The antibody Fv examined here covered a mostly helical surface of a DUF1330 domain-containing protein from Alphaproteobacteria. Two separate stretches of sequence formed this surface, which mixed hydrophobic side chains with polar and charged ones. All structures and binding effects described were computed, and would need confirmation by experiment.

The target sequence was: MAAYIIAQIDVTDLEGYKKYASQTVAIAESFGGKCLVKAGASEQIEGAGPDRHVVIEMPDVATAKAFYNSDVYRAILPIALKNSNRDLVIVEGV

The starting Fv was: VH: QVQLVQSGAEVKKPGSSVKVSCKASGGNFDDYTVHWVRQAPGQGLEWIGRIYPAIGLTNYNQKFKGRATITADKSTSTAYMELSSLRSEDTAVYYCARRGFIDDGLEEYWGQGTLVTVSS VL: QIQLTQSPSSLSASVGDRVTITCSASSSVILMYWYQQKPGKAPKAWIYYADKLASGVPSRFSGSGSGTDYTLTISSLQPEDFATYYCQQTDPYTATFGGGTKVEIK

Co-folded model of the target and the binder:
């Protein structure tokens, strides 16, 4: 059953954040992931939230967790945390 | 605290295969990546490959593609590396290493090494 | 795959000397480790993410670099620092070690 990494991101330093963001797709693909949304144009329909969204489809929840905990991802994660405020969840698909 | 214990030394003939084990005690087996590294006598370190035990995903050094097979058994917290079609230049100490992170700090542990000697 | 070239391959220095070891990658890397290995022993992780010291590593060691060029520095060499040092990069599909730098104390 597929899993989805969903991130809502308030970027506080875009130039800094891009150093992280430029690397995430290749890492996700090495785990069999597929980037479905990466900072696409968005419209806020209800409520309030950040304007940057990422959705990565993963083979399953276990793989999504392995990706997040991998040394290749953990090496760039501090760049994201330094240059943004973000919420990231792993959600099981149908 | 994690400890890694590898299987004992082996003497093999050319053309045969060897399977080295690496048993972990302590820690969460699924939270670590396992790397296999070898060192021929008097030589440097050479990466063979890795496995993410939680999902069984492997990556290999192209030099060993087709000859090396890395597996993990979560129920026994043991990783394995099998190398086939052995040659004399495969004589080396084979190491397993487990790498993970706690609070963005590195947690890395190495097994004691397994000497594999390939001779006719 | 990325190739790592370490320099020098060996060196001799006196206690108290500043020692610098370099590691050059054939293309840009994001994840650089350094390992210390003493004869007859397994390697030990020494520096990770280019500049962070592994647990228990003395503060006289430091790492730096980004992109293709990385260094390991010992500010004041001690007798226990006699060892071979390896750089290692990890990318999404592979890992590569440098050829090693043997440090001998005069």
């Amino acid at each position: 059953m597929a899993a989805y990494i969903i991130a809502q991101i308030d970027v506080t330093d875009l130039e800094g954040y891009k150093k992280y963001a430029s690397q995430t797709v290749a890492i996700a693909e090495s785990f069999g992931g597929k980037c479905l949304v990466k900072a696409g144009a968005s419209e806020q329909i209800e409520g309030a939230g950040p304007d940057r969204h990422v959705v990565i489809e993963m083979p399953d929840v276990a793989t999504a967790k392995a990706f997040y905990n991998s040394d290749v991802y953990r090496a760039i994660l501090p760049i994201a945390l330094k240059n943004s405020n973000r919420d990231l969840v792993i959600v099981e698909g149908v | 605290q994690v400890q890694l214990v590898q299987s004992g030394a082996e003497v093999k003939k050319p053309g045969s295969s060897v399977k080295v084990s690496c048993k972990a005690s302590g820690g969460n087996f699924d939270d670590y990546t396992v790397h296999w590294v070898r060192q021929a006598p008097g030589q440097g370190l050479e990466w063979i490959g890795r496995i993410y035990p939680a999902i069984g995903l492997t990556n290999y050094n192209q030099k060993f593609k087709g000859r090396a097979t890395i597996t993990a058994d979560k129920s026994t917290s043991t990783a394995y590396m099998e190398l086939s079609s052995l040659r004399s230049e495969d004589t080396a100490v084979y190491y397993c290493a487990r790498r993970g992170f706690i609070d963005d700090g590195l947690e890395e542990y190495w097994g004691q090494g397994t000497l594999v000697t390939v001779s006719s | 795959q990325i190739q790592l070239t370490q320099s020098p391959s060996s060196l001799s220095a006196s206690v108290g000397d500043r020692v610098t070891i370099t590691c050059s990658a054939s293309s840009s890397v994001i994840l650089m480790y350094w390992y210390q290995q003493k004869p007859g022993k397994a390697p030990k992780a020494w520096i990770y993410y280019a500049d962070k010291l592994a647990s228990g590593v003395p503060s006289r060691f430091s790492g730096s670099g980004s992109g293709t060029d990385y260094t390991l520095t010992i500010s004041s060499l001690q007798p226990e620092d006699f060892a071979t040092y390896y750089c290692q990069q990890t990318d999404p599909y592979t890992a590569t070690f440098g050829g090693g730098t043997k440090v001998e104390i005069k």

Numbering is sequential along each chain; binder residues are marked VH or VL, and unmarked residues belong to the target. At the outset, VH Tyr52, Ile55 and Leu57 of CDR-H2 gathered around Phe31. In CDR-H3, VH Arg99 and Asp104 formed salt bridges with Asp71 and Arg74, respectively, while the light chain covered Gln23, Ile27, Ser30, Val72 and Ala75. Each step was made from, and compared with, the best design so far, termed the parent.

The first step was VH F101H, at a CDR-H3 phenylalanine that rested against Asp71. Predicted affinity rose, and the variant became the parent. The histidine kept that contact and also reached Arg74, suggesting that a polar ring suited these charged neighbours better than a hydrocarbon one.

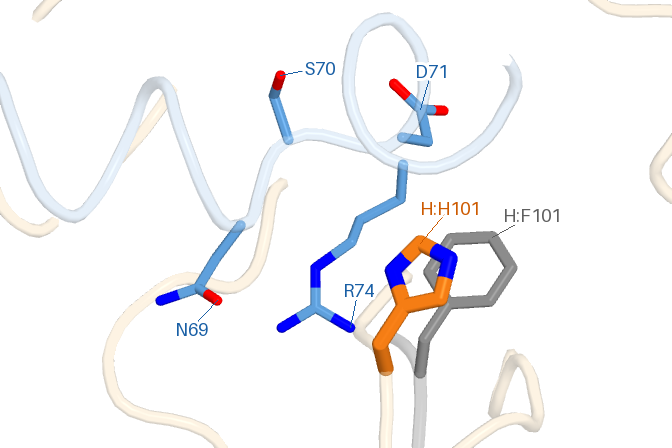
VH F101H is shown near Asn69, Asp71 and Arg74, with the old side chain gray, the new one orange and target residues blue. Here and below, any dashes link polar atoms that lie close in one sampled model; a bond that most other predictions lack is treated as absent in the text.

The second step combined VH D31E, at a CDR-H1 aspartate hydrogen-bonded to Asn69, with VL P92R, at a CDR-L3 proline lying against Ile27. The pair scored far below the parent and was discarded. The glutamate made no stable contact, and the arginine met Ala26 and Ser30 instead of Ile27. Either lost interaction could have contributed.

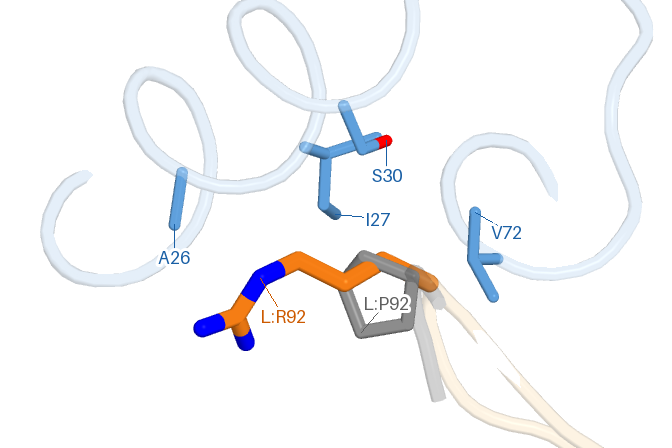
VL P92R is shown with Ala26, Ile27, Ser30 and Val72.

Next came VL M32L and Y33F in CDR-L1. The methionine had no persistent target contact, whereas the tyrosine formed a hydrogen bond with Asp71. Predicted affinity was essentially unchanged, and the parent was retained. Neither new residue engaged the target steadily, so the bond from the tyrosine hydroxyl appeared dispensable in this setting.

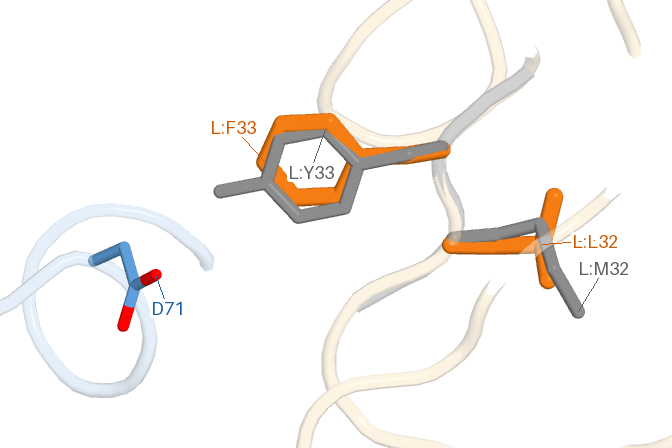
VL M32L and Y33F are shown with Asp71.

VH I55T replaced an isoleucine nestled among Phe31, Ala62, Thr63 and Ala66. The modelled interface deteriorated severely, and the variant could not be placed reliably on the target. Threonine is also branched, but smaller and polar, and probably filled this largely nonpolar patch poorly.

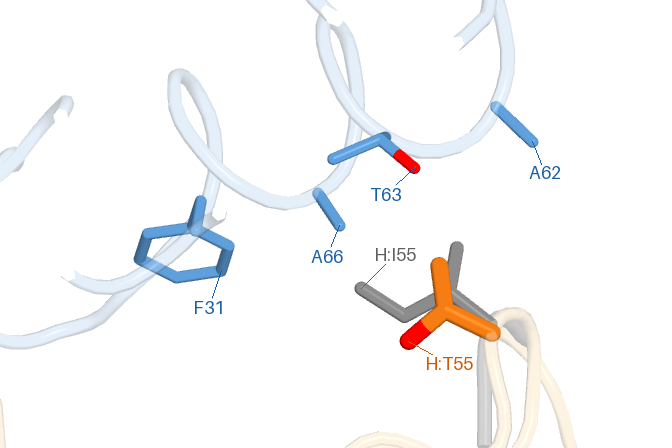
VH I55T is overlaid on the parent's pose, beside Phe31, Ala62, Thr63 and Ala66.

The fifth step made VH D31E alone, again altering the partner of Asn69. Predicted affinity fell sharply, and no dependable binding geometry emerged. Because the charge was conserved, the extra methylene may have pushed the carboxylate out of hydrogen-bonding position. This replacement could by itself account for the second step, leaving the effect of VL P92R unresolved.

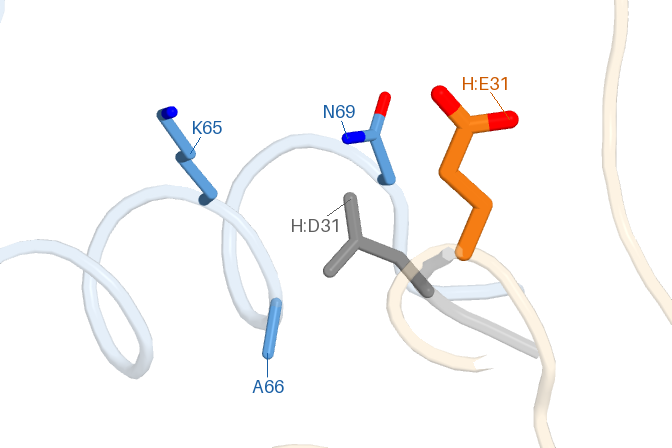
VH D31E is shown with Lys65, Ala66 and Asn69.

VL P92T and Y93A changed adjacent CDR-L3 residues that touched Ile27 and Ser30, respectively. The variant was far inferior by the score, and its position on the target was uncertain. Losing the proline's rigidity, the tyrosine's broad surface or both may have unsettled the loop.

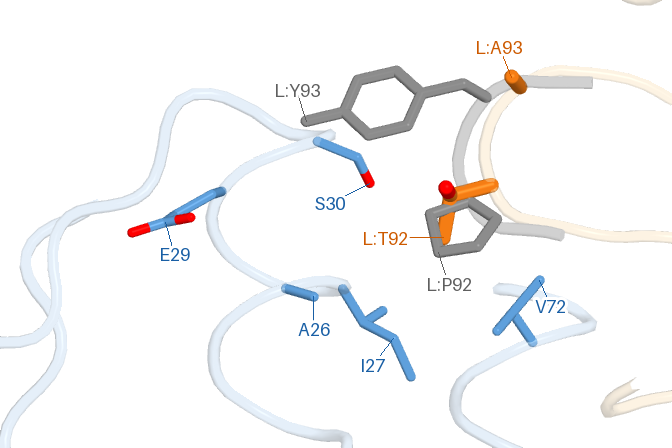
VL P92T and Y93A are shown with Ala26, Ile27, Glu29 and Ser30.

In the seventh step, VL Y49E replaced a CDR-L2 tyrosine lying on Ala75, and VL T90V a CDR-L3 threonine in contact with Val72. The combination was expected to hurt binding and was dropped. The glutamate found no steady partner, and the valine only grazed Val72. VL Leu31 also lost Val72, and VL Tyr33 its bond to Asp71, although VH Asp104 regained a salt bridge to Arg74 that the parent lacked. A carboxylate seemed a poor cover for alanine, but the two effects were not separated.

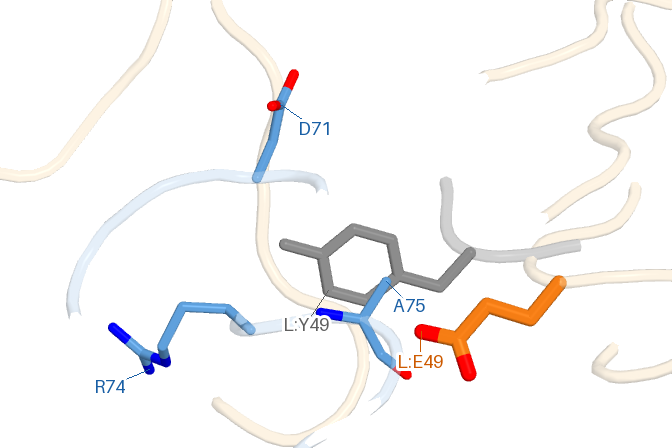
VL Y49E is shown with Asp71, Arg74 and Ala75.

VH Y52E exchanged the tyrosine that lay against Phe31 for glutamate. It scored far below the parent and gave no trustworthy bound arrangement. A charged side chain presumably could not substitute for the contact between two aromatic rings.

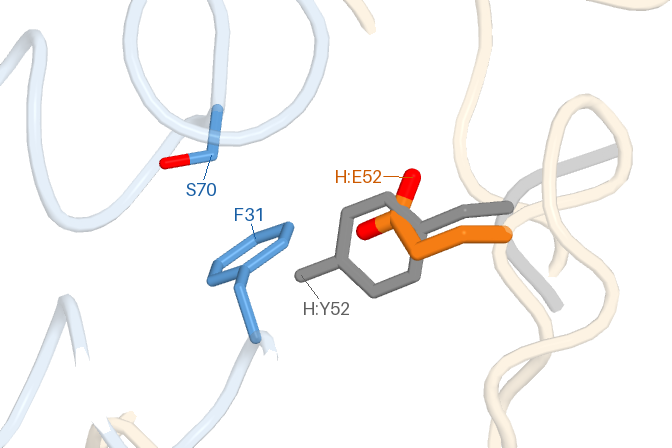
VH Y52E is shown with Phe31 and Ser70.

VH L106Y enlarged a CDR-H3 residue that had no stable contact with the target. Predicted affinity fell. The tyrosine likewise made none, and the salt bridge between VH Asp104 and Arg74 reappeared, so the contacts did not explain the decline.

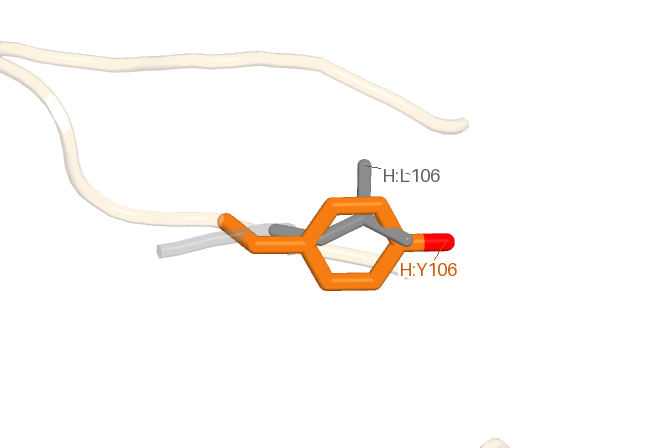
VH L106Y is shown with no target residue near enough to draw.

The tenth step, VL D91M, replaced a CDR-L3 aspartate that only brushed Val72. The variant was inferior by the score. Methionine touched Val72 just as lightly, leaving the cause unclear; the aspartate may have supported the loop's shape.

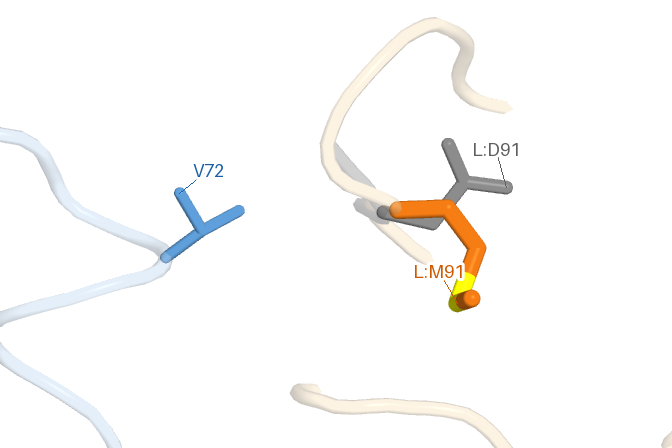
VL D91M is shown beside Val72.

VL L31S and T90I were then made together. The CDR-L1 leucine had touched Asp71, Val72 and Ala75, and the threonine Val72. The modelled interface improved, and both replacements were carried forward. The serine only skimmed Ala75, while the isoleucine maintained contact with Val72. Elsewhere, VL Ile30 reached Gln23 and VL Pro92 reached Ala26, whereas VL Tyr33 lost its bond to Asp71. Redistributing bulk may have let the light chain settle closer to the helix bearing Gln23, although neither replacement could be credited alone.

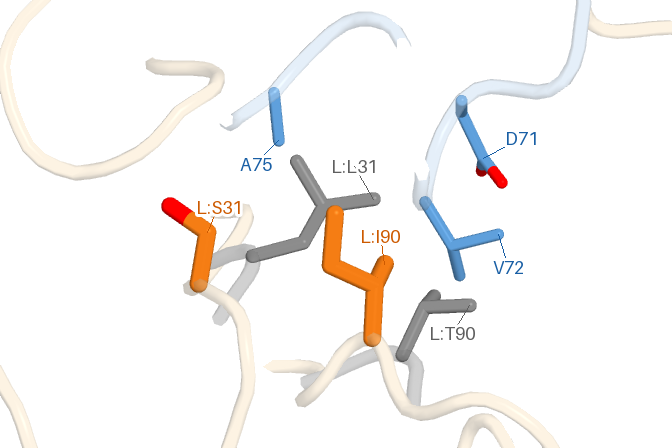
VL L31S and T90I are shown with Asp71, Val72 and Ala75.

On this parent, VH Y52E was paired with VL Y93T, removing the tyrosines that met Phe31 and Ser30. Predicted affinity fell steeply. The glutamate still lay against Phe31, and VH His35 gained a hydrogen bond to Asp71, but the threonine made no lasting contact. Taken with the eighth step, this suggested that merely reaching Phe31 was insufficient without suitable chemistry.

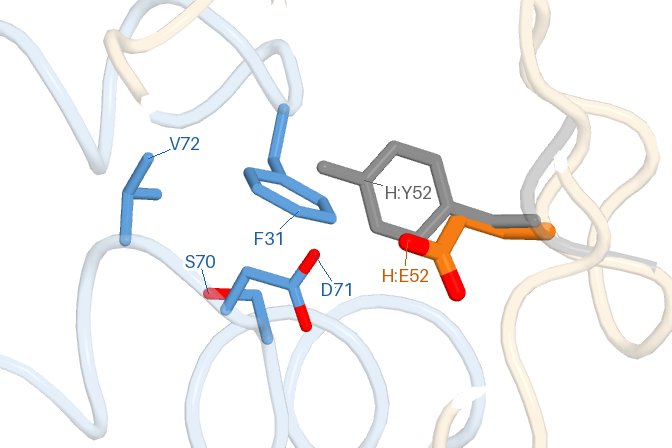
VH Y52E is shown with Phe31, Ser70, Asp71 and Val72.

VH Y52R placed the opposite charge at the same tyrosine beside Phe31. The variant was far inferior by the score and could not be positioned with confidence. Since both charges fared badly, the likely cause was loss of the neutral aromatic ring, whatever the sign of its replacement.

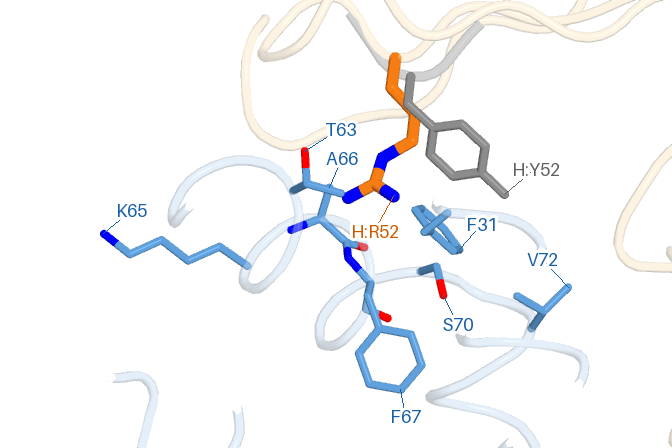
VH Y52R is overlaid on the parent's pose, near Phe31, Ala66, Phe67 and Ser70.

The fourteenth step joined VH I55Y, at the isoleucine contacting Phe31, Ala62, Thr63 and Ala66, to VL I30V, at a CDR-L1 residue touching Gln23 and Ile27. The modelled interface deteriorated greatly. The tyrosine kept only Thr63 and extended to Pro59, the valine met Val72 instead of the former partners, and VL Pro92 lost Ala26. The ring was perhaps too large for the isoleucine's site, though the light-chain change may also have mattered.

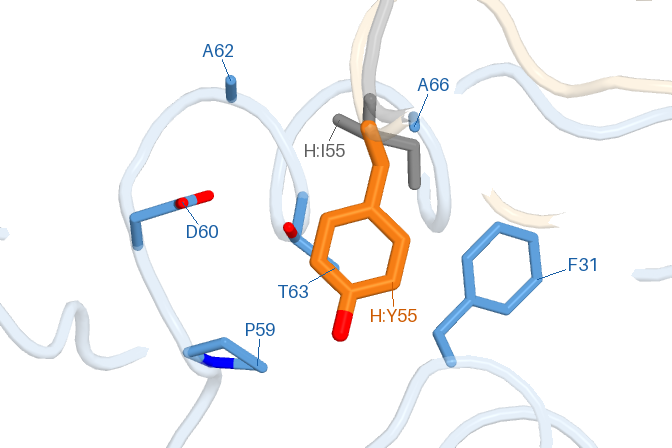
VH I55Y is shown with Phe31, Pro59, Ala62, Thr63 and Ala66.

VH I55Q put glutamine in place of the same isoleucine, between Phe31 and the helix carrying Ala62, Thr63 and Ala66. It was expected to hurt binding substantially. Only the Thr63 contact survived, consistent with a flexible polar amide being ill matched to the phenyl ring and alanine methyl groups.

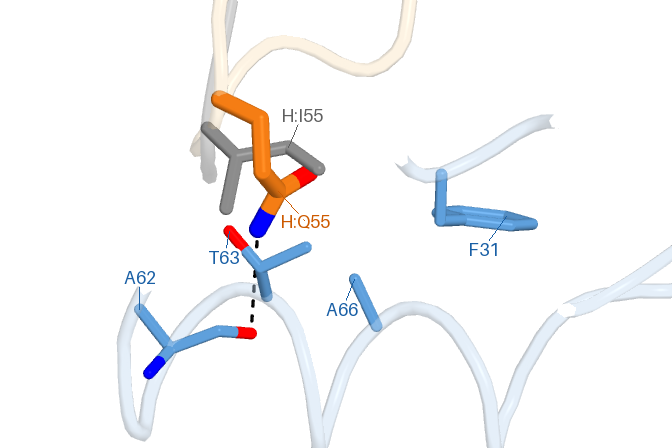
VH I55Q is shown with Phe31, Ala62, Thr63 and Ala66.

The following step combined VH G105K, at a CDR-H3 glycine without steady target contact, with VL Y33F, at a tyrosine that now only grazed Asp71. This variant was superior by the score and became the parent. Neither new residue contacted the target persistently, but VL Ile90 gained contact with Asp71. The benefit was probably indirect. VL Y33F had earlier been part of a neutral pair, but on a different parent, so the gain could not be assigned to the lysine.

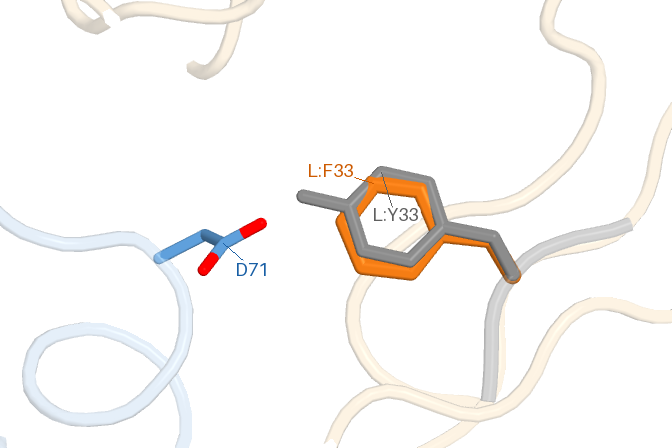
VL Y33F is shown beside Asp71.

VH L57V shortened a leucine resting on Phe31, while VL Y49R replaced a tyrosine that now spanned Asp71, Arg74 and Ala75. Together they scored far below the parent. The valine left Phe31 and scarcely reached Ser30, the arginine kept only Ala75, and VL Ile30 lost Gln23. Thinner packing at either site could have been responsible, possibly compounded by a positive charge near Arg74.

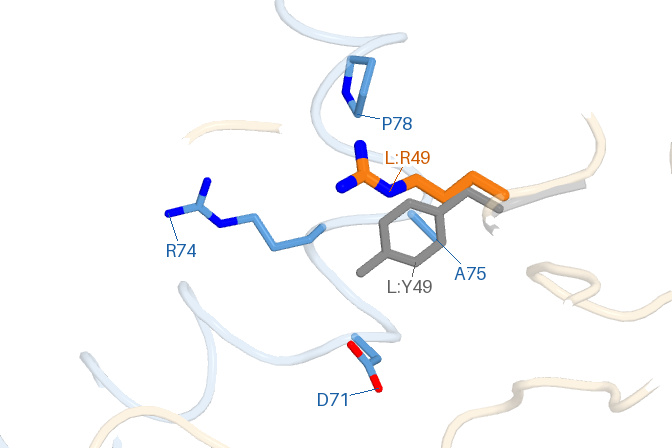
VL Y49R is shown with Asp71, Arg74, Ala75 and Pro78.

VH I55Y was then combined with VH H101S. The isoleucine still met Phe31, Ala62, Thr63 and Ala66; the histidine lay against Asp71 and Arg74 and hydrogen-bonded to the Asn69 backbone. Predicted affinity fell by a wide margin. The tyrosine again contacted Pro59 and Thr63, and the serine only brushed Asn69 and Arg74. VH Asp103 lost its backbone hydrogen bond to Arg74, VL Ile30 lost Gln23 and VL Ile90 lost Asp71, although VH Asp104 paired with Arg74. Both replacements plausibly contributed.

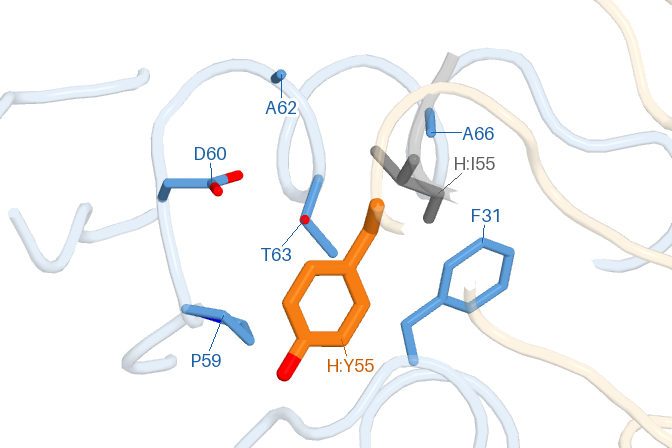
VH I55Y is shown among Phe31, Pro59, Asp60, Ala62, Thr63 and Ala66.

The best design was therefore that of the sixteenth step, carrying VH F101H and G105K with VL L31S, Y33F and T90I. It scored far above the starting Fv, and its interface was predicted with confidence.

Its sequence was: VH: QVQLVQSGAEVKKPGSSVKVSCKASGGNFDDYTVHWVRQAPGQGLEWIGRIYPAIGLTNYNQKFKGRATITADKSTSTAYMELSSLRSEDTAVYYCARRGHIDDKLEEYWGQGTLVTVSS VL: QIQLTQSPSSLSASVGDRVTITCSASSSVISMFWYQQKPGKAPKAWIYYADKLASGVPSRFSGSGSGTDYTLTISSLQPEDFATYYCQQIDPYTATFGGGTKVEIK

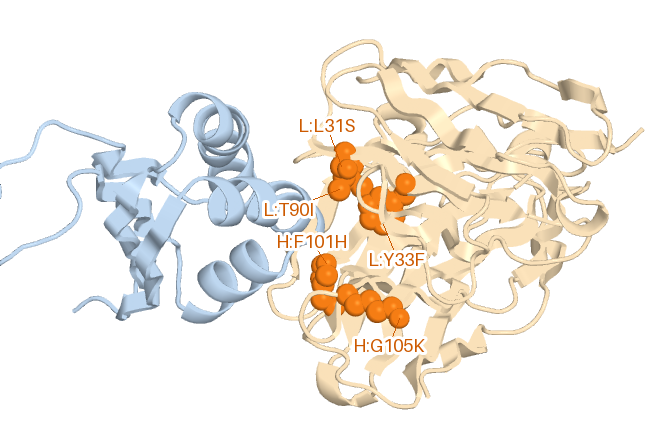
The final complex is shown with the target pale blue, the binder pale orange and side chains differing from the start as orange spheres.

Overall, the predictions favored a binder that met a nonpolar patch and a charged patch with different chemistry. Around Phe31, they favored an aromatic residue at VH 52 and a branched hydrophobic one at VH 55, supported by VH Leu57. Around Asp71 and Arg74, they favored histidine over phenylalanine at VH 101, alongside the VH Arg99 salt bridge and the VH Asp103 backbone hydrogen bond, neither of which was probed by replacement. The light chain supplied packing through VL Ile30, Tyr49, Ile90, Pro92 and Tyr93, with a small residue at VL 31, although the evidence for these came from paired replacements.

The predictions most clearly disfavored either charge at VH 52, polar residues and probably bulky rings at VH 55, and lengthening VH Asp31 to glutamate. VH L106Y and VL D91M were also unfavorable despite little or no direct contact. Individual polar bonds were an unreliable guide: the best design did without the hydrogen bond from VL Tyr33, and the VH Asp104 salt bridge returned in several variants whose predicted affinity fell.